# Side-chain requirements for a minibinder against an NTF2 family protein

The site on this nuclear transport factor 2 family protein from Actinomycetota is largely β-strand, with aromatic and aliphatic side chains lying among charged ones. A binder must cover the nonpolar surface without stranding nearby polar groups. The starting 91-residue minibinder meets it with helices 1 and 2 and a C-terminal loop.

Target: MSEELQRIEEEWAAAVAASDVQAAGRILADDFVLTSSGGVSEHMPRDEWLAALTALDTRSLECADVYARELGDVAVVRARLRWEATMGDRDLSGEYLVADVFQRDGGRWKAAWRISTRLP

Starting binder: MSEEERESFEALKRFIKNFIENMFRLSGRLSDEAKDEIVKSLAEQLQQSPELVLEALRELGLNDEAARKLLEEVRKVKGRKGFISTEPSYI

This is the structural model for those sequences.
């Protein structure tokens, strides 16, 4: 397992939990998108995703079961996220499965794509 | 099909369509092994609703390589009953 990618996933989760837009932004590639189930906002580009962090009331986000595969200049990382959060009167709390596609950029892994579903 | 079930199915179709489109967008940067890993990961995320995923793929009518790989991976999942979540995932 890549210790670097596991650390990045944990840093990403910590940035979300702290609503730290700058820390999260350093992880995301310029062309990052979130593909998620539900709603009309399934496709969310980088800057919309970062702006949403300030609209969320995240109390905690834990990252577990990280599995990383480095495949050259691309890596695919799977994780389970446990999120306690609300947005206004919507309760978003639950467990989520993510698959994160990273691309190496200047010696750094940058997230280009997160594929996320909420577990029932 | 109830209105709620219809909305959920339409959301699933949009999710799958968006996945296929983004896979295509990234395809020039992805080896076949990376594409396989991504598709396998999605199939595992959707394993509670395999019949709905198969139906969504049929209605979308996509012939992309990623769509065919997803079809193959989902068919490996043993039958399960489940709901498709309509709640957006912002994370």
């Amino acid at each position: 397992m890549s210790e670097e990618l596991q650390r990045i996933e944990e840093e990403w989760a910590a940035a979300v939990a702290a609503s730290d837009v700058q820390a999260a932004g350093r992880i995301l590639a310029d062309d990052f998108v979130l593909t998620s189930s539900g709603g009309v906002s399934e496709h969310m580009p980088r800057d919309e995703w970062l702006a949403a962090l300030t609209a969320l009331d995240t109390r905690s986000l834990e990252c577990a079961d990280v599995y990383a595969r480095e495949l050259g200049d691309v890596a695919v990382v799977r994780a389970r996220l446990r999120w306690e959060a609300t947005m206004g009167d919507r309760d978003l709390s639950g467990e989520y499965l993510v698959a994160d596609v990273f691309q190496r950029d200047g010696g750094r892994w940058k997230a280009a794509w997160r594929i996320s579903t909420r577990l029932p | 099909m109830s209105e709620e079930e219809r909305e959920s199915f339409e959301a699933l179709k949009r999710f799958i369509k968006n996945f296929i489109e983004n896979m295509f967008r990234l395809s020039g940067r992805l080896s076949d092994e990376a594409k396989d890993e991504i598709v396998k990961s999605l199939a595992e995320q959707l394993q509670q609703s395999p019949e709905l995923v198969l139906e969504a793929l049929r209605e979308l009518g996509l012939n992309d390589e990623a769509a065919r790989k997803l079809l193959e991976e989902v068919r490996k999942v043993k039958g399960r009953k489940g709901f498709i979540s309509t709640e957006p995932s912002y994370i």

All structures and binding outcomes here come from computation, not experiment. Mutations are in the binder, and each candidate is built on and compared with the reference, the best design so far.

## Helix 1 along the strands

N18R/N22L changes an asparagine that grazes target T35, E42 and H43, and another resting against target W113. The modelled interaction is essentially unchanged, and the starting design remains the reference. R18 hydrogen-bonds to the target backbone at S36, G39 and S41, and L22 adds target H43. Binder R25 loses its salt bridge to target D31, which may offset these gains.

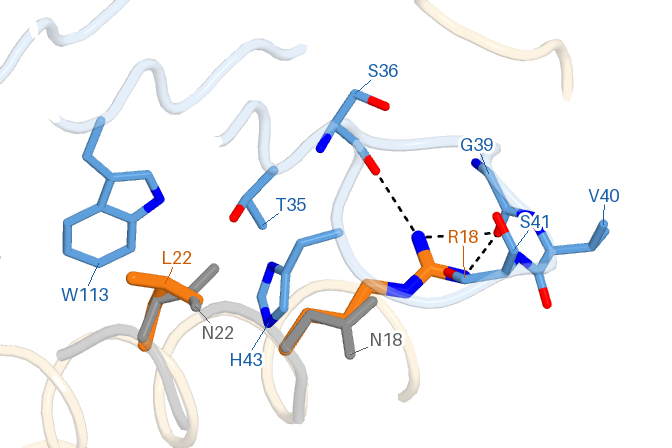
N18R/N22L near target S36, G39, H43 and W113, with old side chains in gray, new ones in orange and target residues in blue. The close-ups each come from a single predicted structure, whose polar contacts are dashed; the text goes by what most predictions agree on, which may be fewer bonds.

In F15M/F19W, the first phenylalanine lies across target T35, S36, S37, I115 and T117, and the second against target W113 and I115. The candidate scores level with the reference and is set aside. M15 gives up T35 and I115, while W19 keeps the old partners, suggesting some latitude in nonpolar shape.

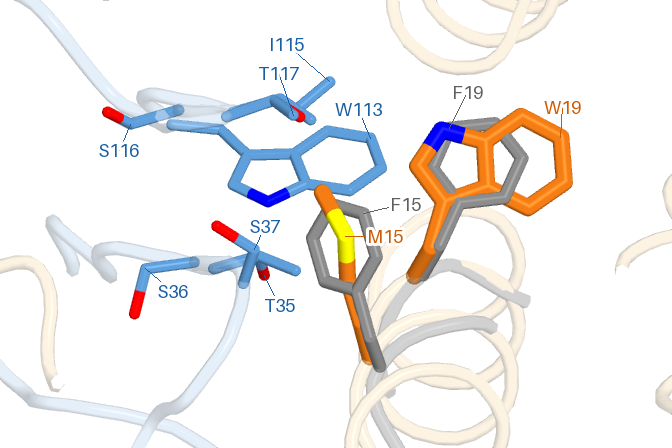
F15M/F19W beside target S37, W113, I115 and T117.

## The C-terminal loop and the helical faces

A34R/E87P/S89D alters A34, close to target L71, V74 and V76, and E87, which skims target R90 and R118. S89 hydrogen-bonds to target S36 and S116 and touches Y96. This candidate falls far behind in the prediction, with no reliable binding arrangement. Arginine beside nonpolar residues, a proline-constrained loop or a partly buried aspartate could each be responsible.

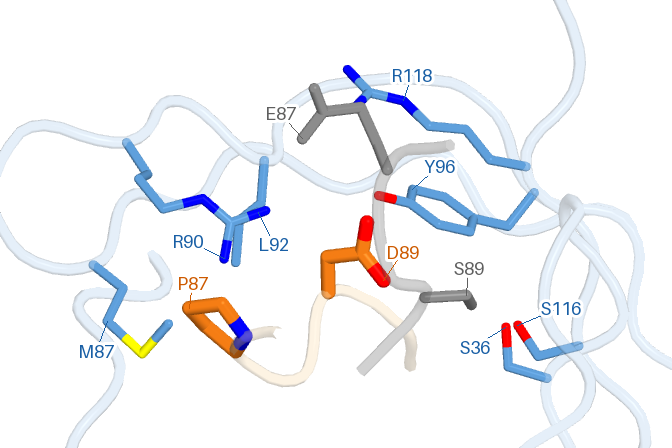
S89D/E87P with target S36, R90, Y96, S116 and R118.

F19W/L26K pairs the tryptophan at 19 with a change to L26, which also leans on target W113. Predicted binding is comparable, so neither mutation is kept. K26 retains W113, hydrogen-bonds to the target backbone at D31 and A112, and forms a salt bridge with D31. Binder R25 loses its own bridge, so one cation apparently just replaces another.

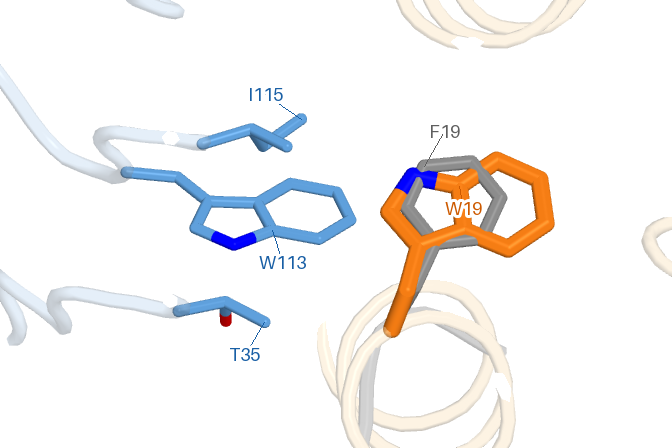
F19W beside target T35, W113 and I115.

S85N/E87K/S89N returns to the loop, where S85 and E87 only brush target R118 and S89 bonds to target S36 and S116. The modelled interaction gets stronger, and this candidate becomes the reference. N85 contacts target R118 and hydrogen-bonds to the L119 backbone, while K87 lies along R118. N89 keeps the serine's partners and adds hydrogen bonds to target S37 and the S116 backbone. The richer polar network plausibly secures the loop, although no single mutation can be credited.

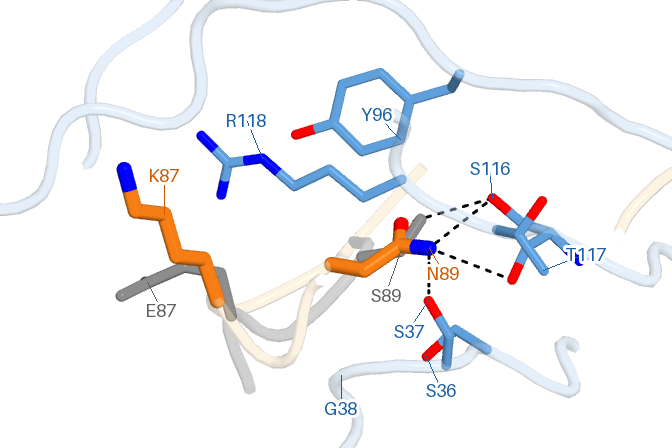
S89N/E87K among target S36, S37, S116 and R118.

A11S/N22H/E37N involves A11, at the edge of target S37, and N22, against target H43 and W113. E37 covers target L71 and V76 and pairs with R69. The candidate scores about even and is not retained. H22 adds target V33, S11 makes little contact, and N37 keeps L71 and V76 but loses R69. That salt bridge seems dispensable here, perhaps because binder E33 also engages R69.

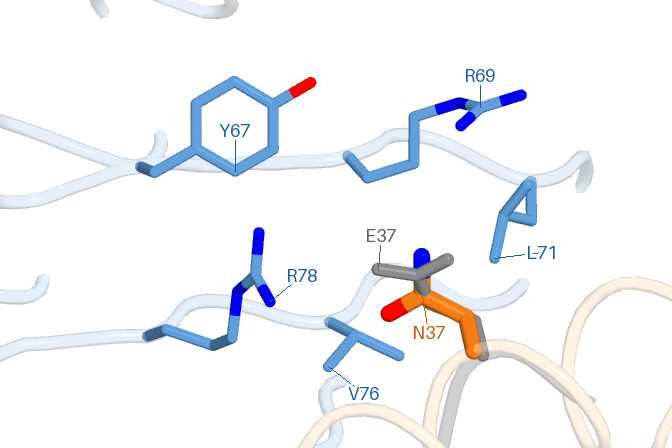
E37N near target R69, L71 and V76.

F9L/P50A changes residues in helices 1 and 3 that have no persistent contact with the target. The result is expected to be a stronger binder and takes over as the reference. Neither new side chain engages the target, although binder P88 now meets target R90 and N89 meets target R118. The contacts do not clearly explain the gain; an indirect effect on the binder's fold is possible.

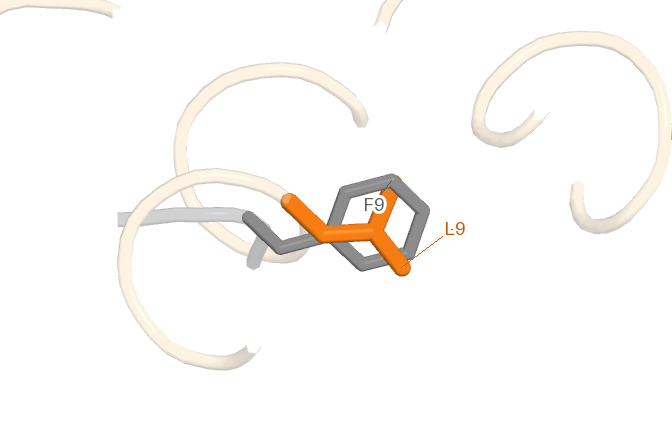
F9L, with no target residue near enough to be drawn.

## Helix 2 and its approach loop

L30R/E37A/E44V replaces L30, which rests on target V74, and the glutamates paired with target R69 and R78. The candidate scores below the reference and is dropped. R30 hydrogen-bonds to target Q103, which binder R29 loses, while A37 and V44 scarcely reach the target. Giving up a nonpolar contact and both ion pairs together probably costs too much.

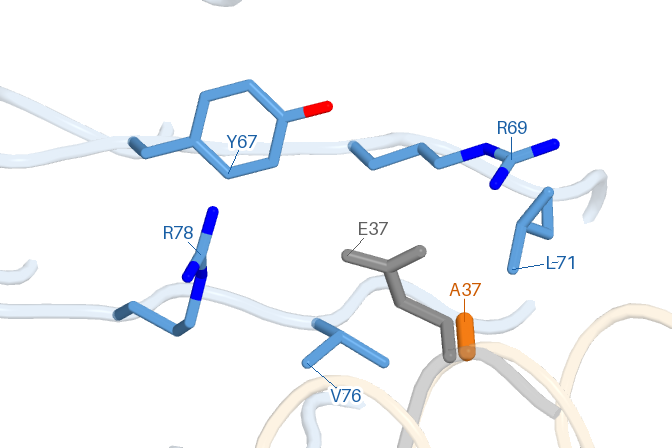
E37A facing target R69, L71 and V76.

E44P/Q45N removes the bridge to target R78 and shortens Q45, which hydrogen-bonds to target T117 and the backbone of L97 and I115. The modelled interaction gets weaker, so the reference stands. P44 has no lasting contact, and N45 reaches only T117. The lost bonds may contribute, but so may distortion of helix 2, since proline lacks the backbone NH that a helix uses.

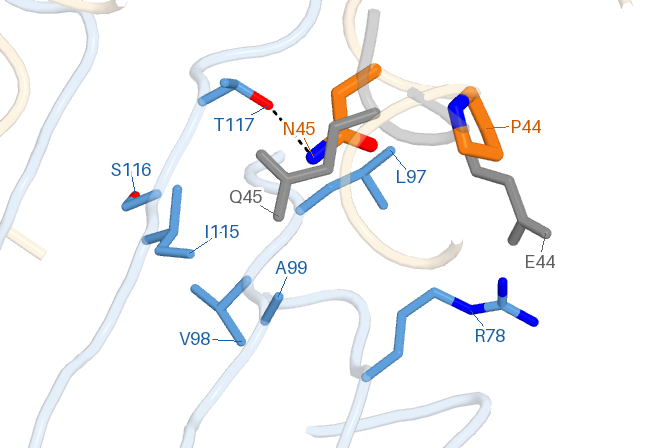
Q45N/E44P near target R78, L97, I115 and T117.

## Helix 1 and the ends of the loop

R25N/R29K changes the arginines paired with target D31, of which R29 also hydrogen-bonds to target Q103. The prediction is a tie, and the reference is kept. N25 disengages, while K29 preserves a bridge to D31, so a lone cation may suffice there.

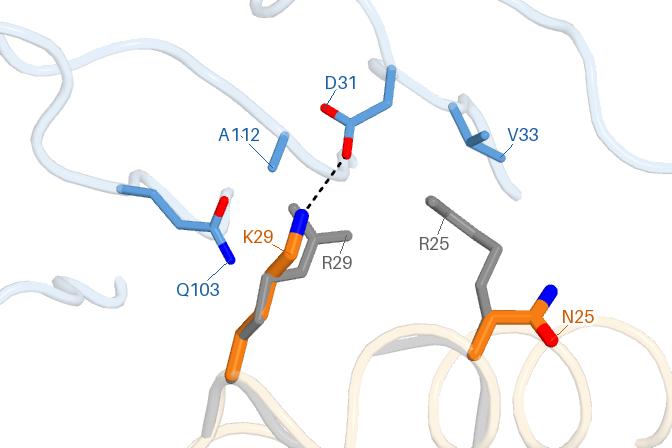
R29K/R25N around target D31 and Q103.

A11V/F83Y alters residues that just skirt target S37 and P120, respectively. Predicted binding hardly moves, and neither mutation is adopted. V11 remains marginal and Y83 makes no sustained contact, consistent with both positions being peripheral.

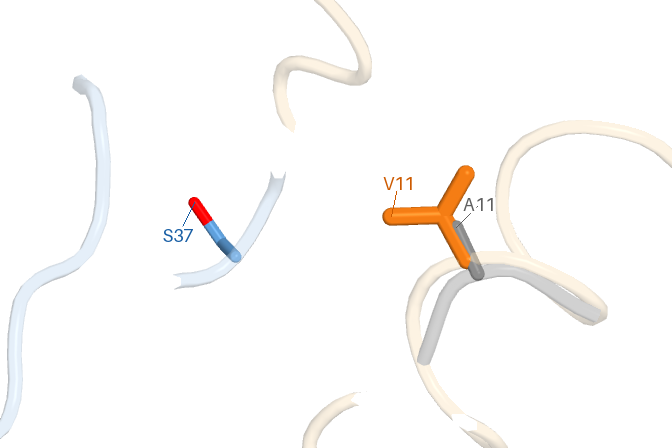
A11V beside target S37.

F15W/M23V/R29M affects F15 on the patch spanning target T35–S37, I115 and T117, M23 on target W113, and R29 at target D31 and Q103. The candidate is expected to be a much weaker binder and is discarded. W15 loses T117, V23 keeps W113, and M29 touches V74 and Q103 without the polar bonds. Binder F19 also loses target I115, suggesting that the larger ring displaces helix 1, though the other mutations may contribute.

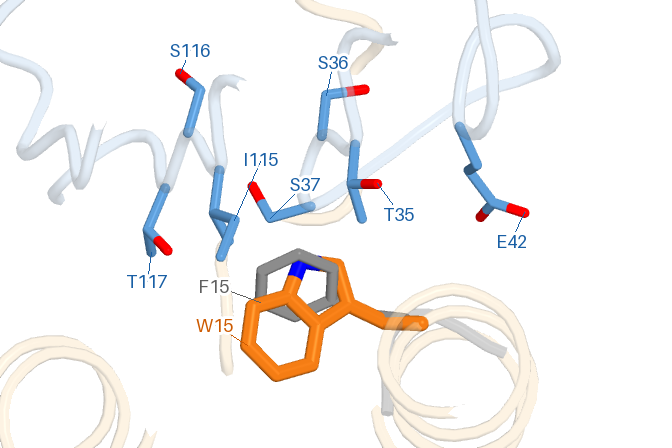
F15W against target T35, S37, I115 and T117.

F15W/I91Y combines that tryptophan with a change to the terminal isoleucine, which nestles among target V16, L61, W83 and Y96. It scores far below the reference and is also discarded. Y91 holds no stable contact, probably because it fits this aliphatic residue's pocket poorly. The losses of target T117 and of the F19 contact with target I115 recur, casting further suspicion on W15 without isolating it.

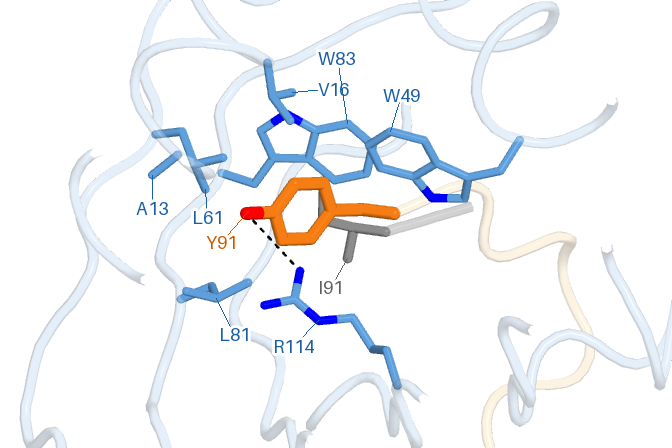
I91Y at the pocket formed by target V16, L61 and W83.

## Both helices across the sheet

N22G/Q45D/N85S trims N22 from target H43 and W113, Q45 from target L97, I115 and T117, and N85 from target R118–P120. The candidate comes out level in the prediction, leaving the reference in place. G22 makes almost no contact, and S85 keeps only R118. D45 touches L97 and forms a salt bridge with target R78, which may compensate.

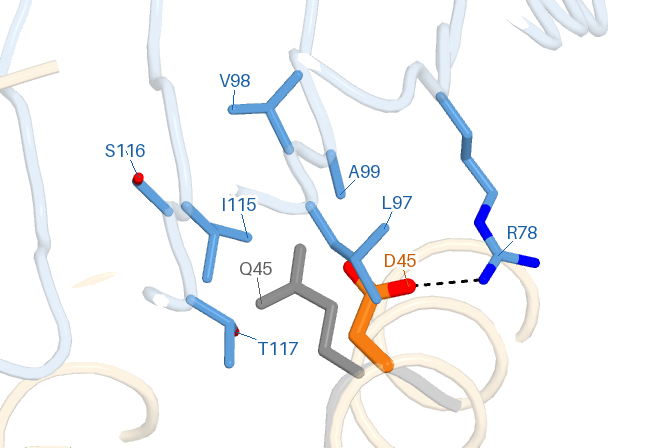
Q45D near target R78, L97 and T117.

R14E/L26K/I38W changes R14, which has no regular partner, L26 on target W113, and I38, set against target V76, V101 and W113. The modelled interaction gets much weaker, and no dependable complex emerges, so the candidate is dropped. Because L26K was tolerated alongside F19W, crowding by W38 or the charge reversal at 14 is the likelier cause.

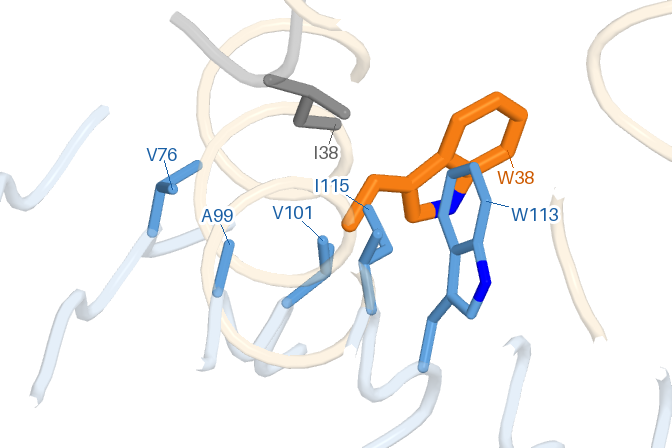
I38W laid onto the reference pose, near target V76, V101 and W113.

E44L/Q45M makes nonpolar both the partner of target R78 and the glutamine bonded to target L97, I115 and T117. It scores on a par with the reference and does not replace it. L44 only grazes R78, but M45 spreads over target L97–A99 and I115–T117. Nonpolar contact can apparently stand in for these polar bonds.

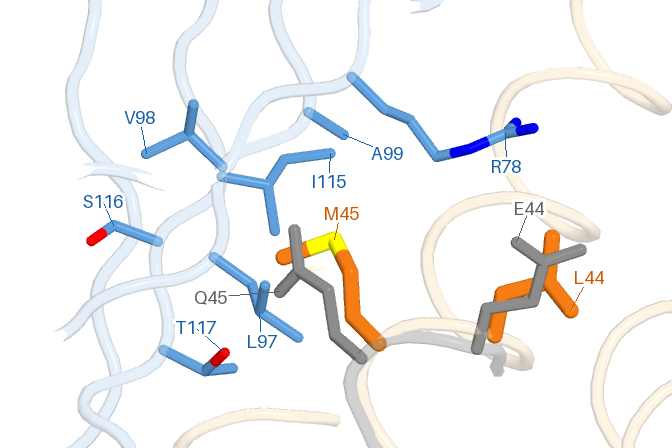
Q45M/E44L beside target R78, L97, A99 and I115.

## What the target wants

The best design carries F9L/P50A/S85N/E87K/S89N. It is expected to be a stronger binder than the starting design, and its interface is modelled with confidence.

Final binder: MSEEERESLEALKRFIKNFIENMFRLSGRLSDEAKDEIVKSLAEQLQQSAELVLEALRELGLNDEAARKLLEEVRKVKGRKGFINTKPNYI

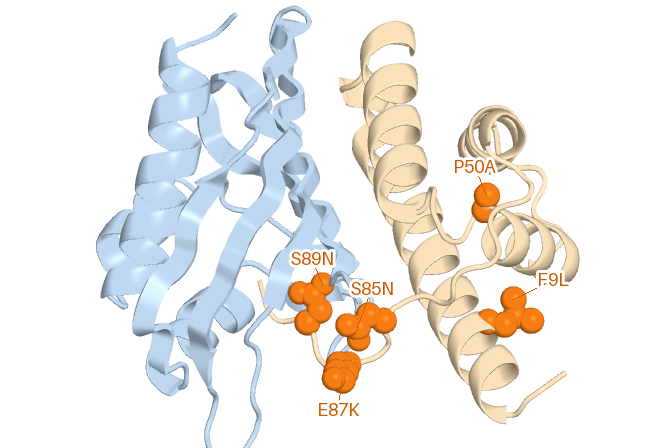
The final complex, with the target in pale blue, the binder in pale orange and side chains that differ from the start as orange spheres.

The predictions favor a fitted nonpolar core: phenylalanine or methionine at binder position 15, an aromatic at 19 against target W113 and I115, and isoleucines at 38 and 91. In the loop, they favor N85, K87 and N89 together, with N89 hydrogen-bonding around target S36 and S116, while binder Y90 lies among target M44, M87 and L92. L9 and A50 are favored as a pair, away from the interface.

The polar rim is more permissive. The modelled interface holds with a cation near target D31, varied residues at binder position 22, and glutamine, aspartate or methionine at 45. The predictions argue against combinations that put bulkier aromatics at 15, 38 or 91, proline at 44, or A34R/E87P/S89D together, and against removing L30, E37 and E44 at once.